Nanobody substitutions against a UPF0033 domain-containing protein

The target is a UPF0033 domain-containing protein from Alphaproteobacteria.

Target sequence: MTARHRHFLDATGLVCPLPVLRARKVLQHMPEGAMLCITVTDDKAPRDFEDFCRDGGHKLESVTPVMDGIEIVILCGPKPPEEKEIAR

Starting nanobody, numbered sequentially along the chain: QVQLVESGGGLVQAGGSLRLACIASGRTSDIKFMAWFRQAPGKEREFVAAIILKGGRTYYGESVKGRFTISRDNAKNTVYLQMNRLKPEDTAVYFCAANADTGYFSEYDDDADFWGQGTQVTVSS

Predicted complex (target, then binder):
Amino acid sequence: MTARHRHFLDATGLVCPLPVLRARKVLQHMPEGAMLCITVTDDKAPRDFEDFCRDGGHKLESVTPVMDGIEIVILCGPKPPEEKEIAR
Amino acid sequence: QVQLVESGGGLVQAGGSLRLACIASGRTSDIKFMAWFRQAPGKEREFVAAIILKGGRTYYGESVKGRFTISRDNAKNTVYLQMNRLKPEDTAVYFCAANADTGYFSEYDDDADFWGQGTQVTVSS
Repeated sequence: MTARHRHFLDATGLVCPLPVLRARKVLQHMPEGAMLCITVTDDKAPRDFEDFCRDGGHKLESVTPVMDGIEIVILCGPKPPEEKEIAR
Repeated sequence: QVQLVESGGGLVQAGGSLRLACIASGRTSDIKFMAWFRQAPGKEREFVAAIILKGGRTYYGESVKGRFTISRDNAKNTVYLQMNRLKPEDTAVYFCAANADTGYFSEYDDDADFWGQGTQVTVSS
């Protein structure tokens, strides 16, 4: 496992499906094992991210209530072969 | 359209404290993240701390966690970096950075939209 810079996404105020769509775009450009910290306010988002991570091969590391929302932490999963060499 | 101005840098003995401020002006309503980076001589610029302006959630680089605190003053578009228990290796130019519009930020310095000109912090032994 390589220590890599963390990535942050403020998806507060967005409703389904926008938080997952934004996170998918960000994750496409992240290396395997890198951490994405997402803040959301939509109560449906944690379940959407559970499904998204399972389907996309990412690890849902935590779901934590915070002052003005929910923090979701995802570890980026293995890349499809065609995307491996563009991640940083 | 956004200007960032840092202040509070200076010379301090090891073990001492400094408080940096970054004042944002211009079209600040779209700023979502503000952050501090630093660059020591001969080194790459490194992430120090970030704050989400809505809600105040904070993140810290590993080398400063527990010693530095980032905070904000919502009324003044100002972000602070309280630096305690300073070490000689904290010597660097400290830059304020901000991101707007996308909601995305990372510890890489090429993801910041706006930059201040930096303030020198020197920690003597």

All structures and binding effects here are predictions from computer models, not measurements.

K54R+Y104W, made on the starting template, is predicted to be very harmful. No reliable pose emerges, so there are no new contacts to inspect. In the template, CDR2 residue K54 only grazes target T12, while CDR3 residue Y104 hydrogen-bonds to target H7 and lies against H7 and V26. Tryptophan may fit that spot poorly, though the substitutions can't be separated here.

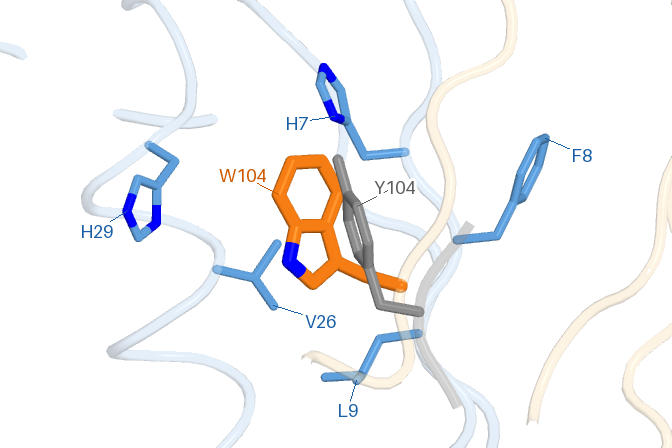
Y104W near target H7 and V26, with the old side chain gray, the new one orange and target residues blue. Throughout, dashed lines are the polar contacts of just the one model drawn; the description keeps to bonds found in a majority of the models.

G103P+Y108H is predicted to impair binding severely, again without a dependable pose. Binder G103 makes a backbone hydrogen bond with target D10, and Y108 rests on target H5, H7 and R88. Proline lacks an amide hydrogen and restricts the backbone, while histidine offers less surface than tyrosine, so either could be responsible.

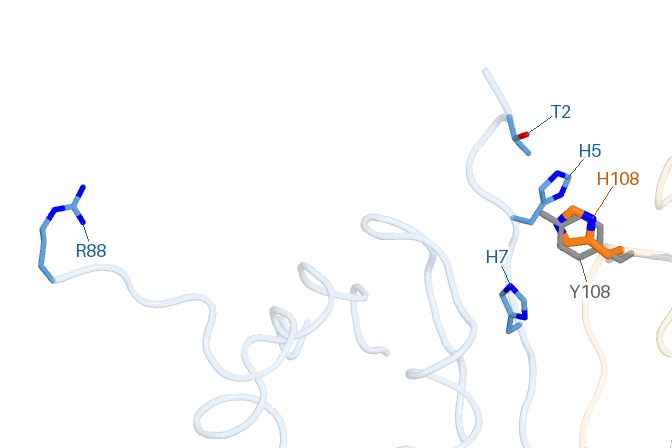
Y108H beside target H5, H7 and R88.

With G103F+E107I, the prediction is highly damaging, and the complex can't be modelled with confidence. Binder E107 normally forms a salt bridge and backbone hydrogen bonds with target R6, and also touches H5 and F8. Isoleucine can't supply the charge, and phenylalanine may crowd the backbone pairing at 103.

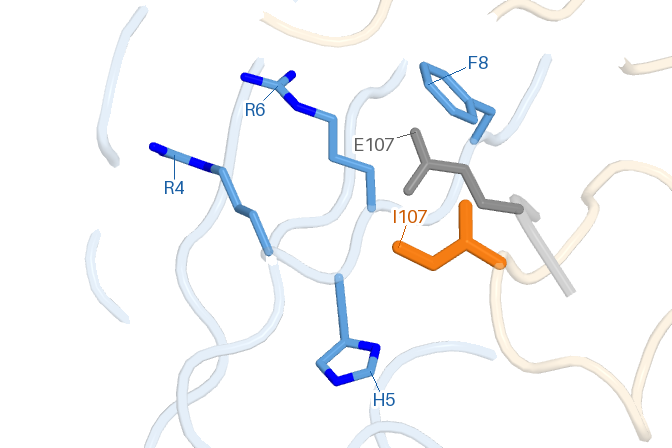
E107I with target H5, R6 and F8.

E107H alone is predicted to be very harmful too. It gives no trustworthy pose, and this time a single substitution is enough. Histidine is polar but not negative, which suggests that the carboxylate facing target R6 matters.

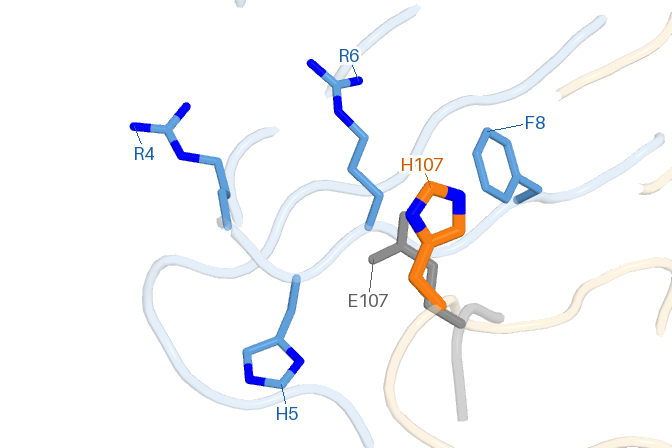
E107H with target H5, R6 and F8.

G55I is predicted to improve binding. The CDR2 glycine only brushes target M67 and D68, whereas isoleucine settles against T12, T39 and D68. It probably fills unused space, with the threonine methyl groups offering nonpolar partners. This design becomes the template.

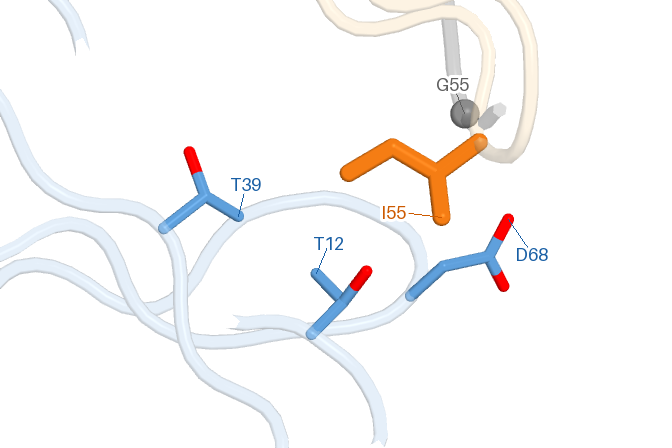
G55I among target T12, T39 and D68.

F33M+I55L is predicted to be harmful. In CDR1, F33 sits on target F8 and D10, but methionine hardly reaches F8. Leucine at 55 keeps target T12 and gives up T39 and D68. Both side chains stay hydrophobic yet lose contacts, so shape seems to count as well.

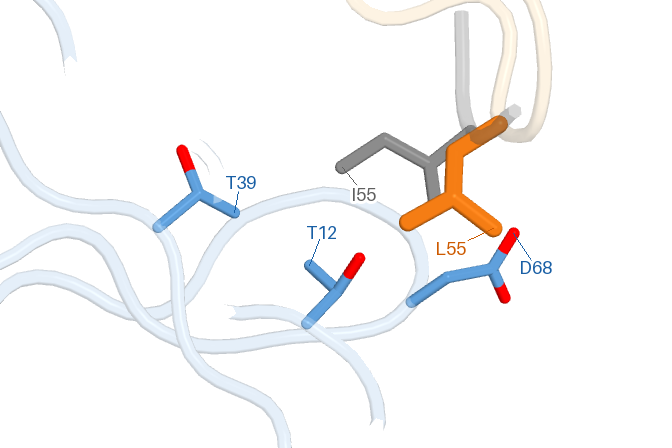
I55L with target T12, T39 and D68.

For F33I+F105I, the predicted effect is advantageous. I33 still lies on target F8 and D10, and I105 keeps both the packing and the backbone hydrogen bond with F8. The gains are elsewhere: binder K32 meets target D10, framework F47 meets F8, and R57 meets T39. Trimming the rings may let the surfaces sit closer, though neither substitution can be credited alone. Both go into the template.

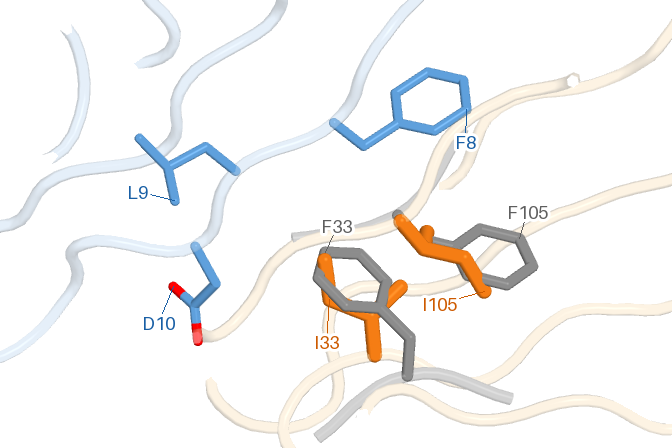
F33I+F105I around target F8, L9 and D10.

K54R+Y104V is predicted to impair binding. R54 makes fuller contact with target T12 and G13, but V104 loses the hydrogen bond to H7 and only skims H7 and V26. Binder I33 and I105 also slip off target F8, and R57 off T39. Since designs with larger and smaller residues at 104 both suffer, tyrosine may have the right reach, although both also carry K54R.

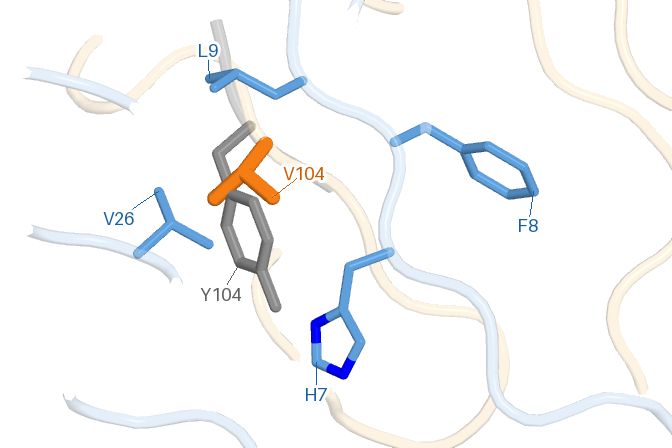
Y104V facing target H7, F8, L9 and V26.

K32R+S106D is predicted to be very damaging. R32 adds a salt bridge to target D10 and hydrogen bonds to the backbone of D10 and T12. D106 keeps serine's contact with target H7 and adds a hydrogen bond to H5. Meanwhile, binder Y108 loses target H7, E107 loses F8 and R57 loses T39, which may outweigh the new polar bonds.

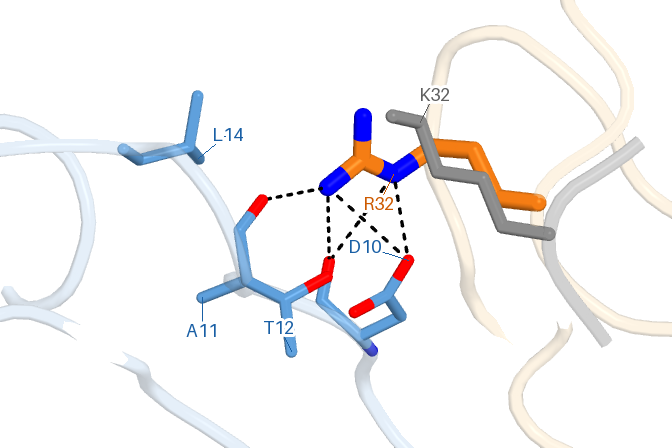
K32R near target D10 and T12.

On its own, S106D is predicted to be strongly harmful, so it is enough to account for the previous result. The hydrogen bond to target H5 appears again, and binder Y108 again leaves H7. Perhaps a charge is costly to bury here, or aspartate disturbs the neighbouring tyrosine.

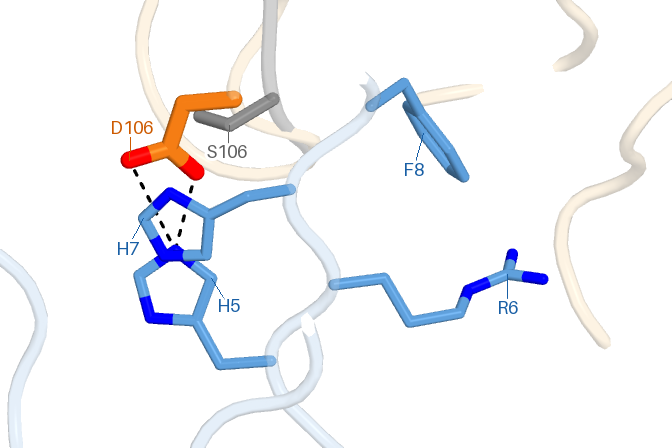
S106D beside target H5 and H7.

R57H+G103A is predicted to be harmless but no real gain, so the template stays. H57 still lies on target T39 and V66, and trades arginine's salt bridge with E71 for a hydrogen bond. A103 preserves the backbone bond to target D10 and adds some packing there, while binder A50 picks up F8. Apparently a methyl group fits at 103 and the salt bridge is dispensable, unless opposite effects cancel.

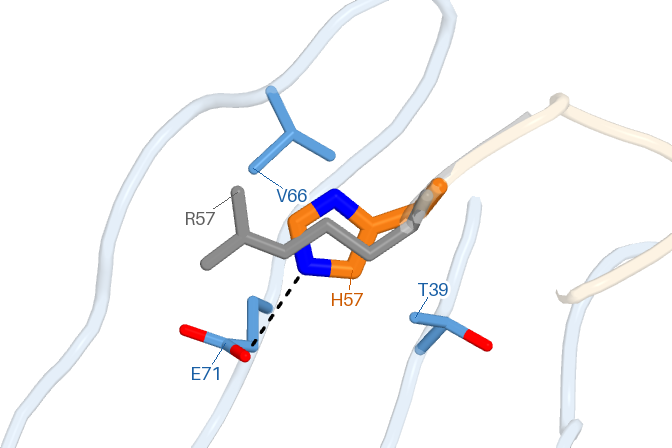
R57H with target T39, V66 and E71.

I52F+R57L is predicted to be helpful. Isoleucine at 52 touches target D10 and T39, and phenylalanine extends that to F8 and L9. L57 gives up the salt bridge and T39, resting on target V66 and E71. Binder A50 gains target F8, and Y59 gains R6 while packing less on E71. Broader nonpolar coverage of the target's strands is a plausible reason, and the pair joins the template.

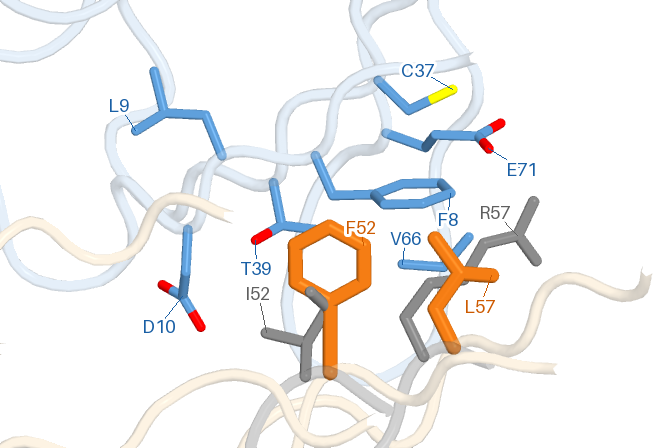
I52F+R57L across target F8, L9, D10, T39, V66 and E71.

I55R+I105F is predicted to impair binding heavily. R55 leaves target T39 to hydrogen-bond with T12, while F105 makes the same F8 contacts as isoleucine. Binder L57 and Y59 gain contacts with target T39, but I33 loses F8 and L9, and K32 loses D10. CDR1 seems to be pulled away, and either substitution could be the cause.

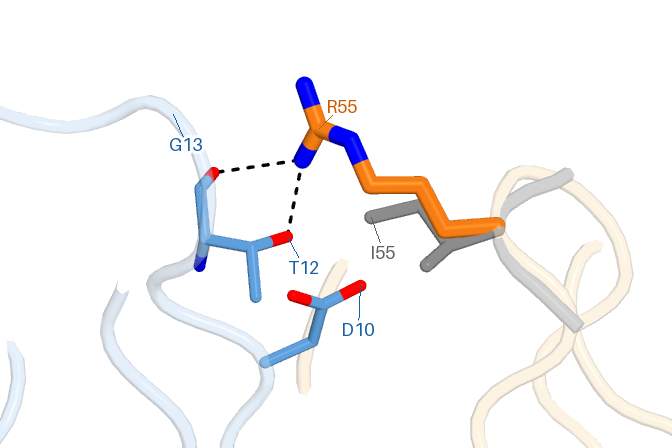
I55R near target D10, T12 and G13, with the old binder overlaid on the new pose.

The prediction for K54L+E107F is very damaging. Position 54 stays marginal, with leucine just grazing target T12. F107 hardly touches target R6, and glutamate's salt bridge, hydrogen bonds and packing are gone. That makes 107 the likelier cause, in line with E107H.

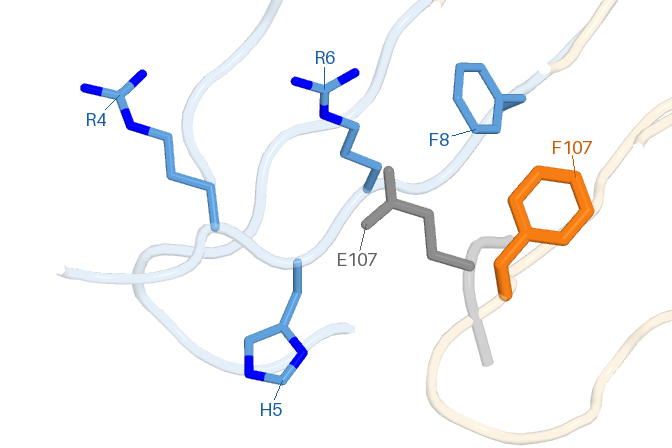
E107F with target H5, R6 and F8.

K32R+K54R is predicted to be tolerated, with essentially no change, and isn't carried forward. R32 forms a salt bridge with target D10, and both arginines hydrogen-bond to T12. These bonds may merely replace ones made with water. The result also points toward position 104 as the trouble in the earlier K54R designs.

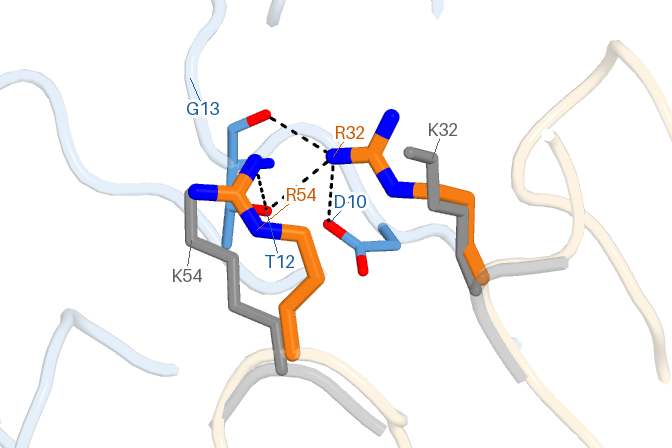
K32R+K54R beside target D10, T12 and G13.

L57R+Y59M is predicted to be severely harmful. R57 restores the salt bridge with target E71 but doesn't keep leucine's contact with V66. M59 holds only target F8, losing tyrosine's packing on R6 and C37 and its hydrogen bond to E71. Binder I33 also leaves target F8 and L9. Earlier templates accommodate R57, so losing the tyrosine is the more likely problem.

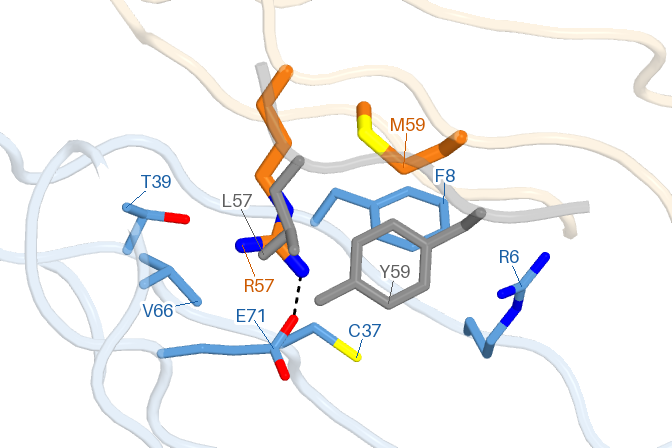
L57R+Y59M with target R6, F8, C37, V66 and E71.

The best design overall carries F33I+I52F+G55I+R57L+F105I. It has a confidently modelled interface and is predicted to bind far better than the starting nanobody.

Final sequence: QVQLVESGGGLVQAGGSLRLACIASGRTSDIKIMAWFRQAPGKEREFVAAIFLKIGLTYYGESVKGRFTISRDNAKNTVYLQMNRLKPEDTAVYFCAANADTGYISEYDDDADFWGQGTQVTVSS

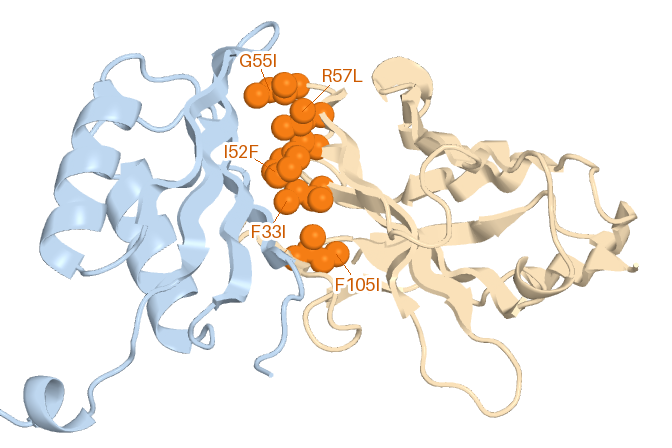
The final complex, with the target pale blue, the binder pale orange and side chains that differ from the start as orange spheres.

For this target, the predictions favor a CDR3 whose backbone pairs with the strand running from R6 to D10, through binder positions 103, 105 and 107. They favor glycine or alanine at 103, tyrosine at 104 against target H7 and V26, serine at 106, and glutamate at 107 facing target R6. Around target F8, L9, T39 and V66, they favor well-fitted nonpolar side chains: isoleucine at binder 33, 55 and 105, phenylalanine at 52 and leucine at 57, although only I55 is shown to help on its own. Binder Y59 is worth keeping for its reach to target F8, C37 and E71.

The clearest things to avoid are aspartate at 106 and replacing the glutamate at 107. Proline or a large ring at 103, and swaps of the tyrosines at 59, 104 and 108, look risky on evidence from paired substitutions. Extra polar bonds from arginines at 32 and 54 bring no predicted benefit.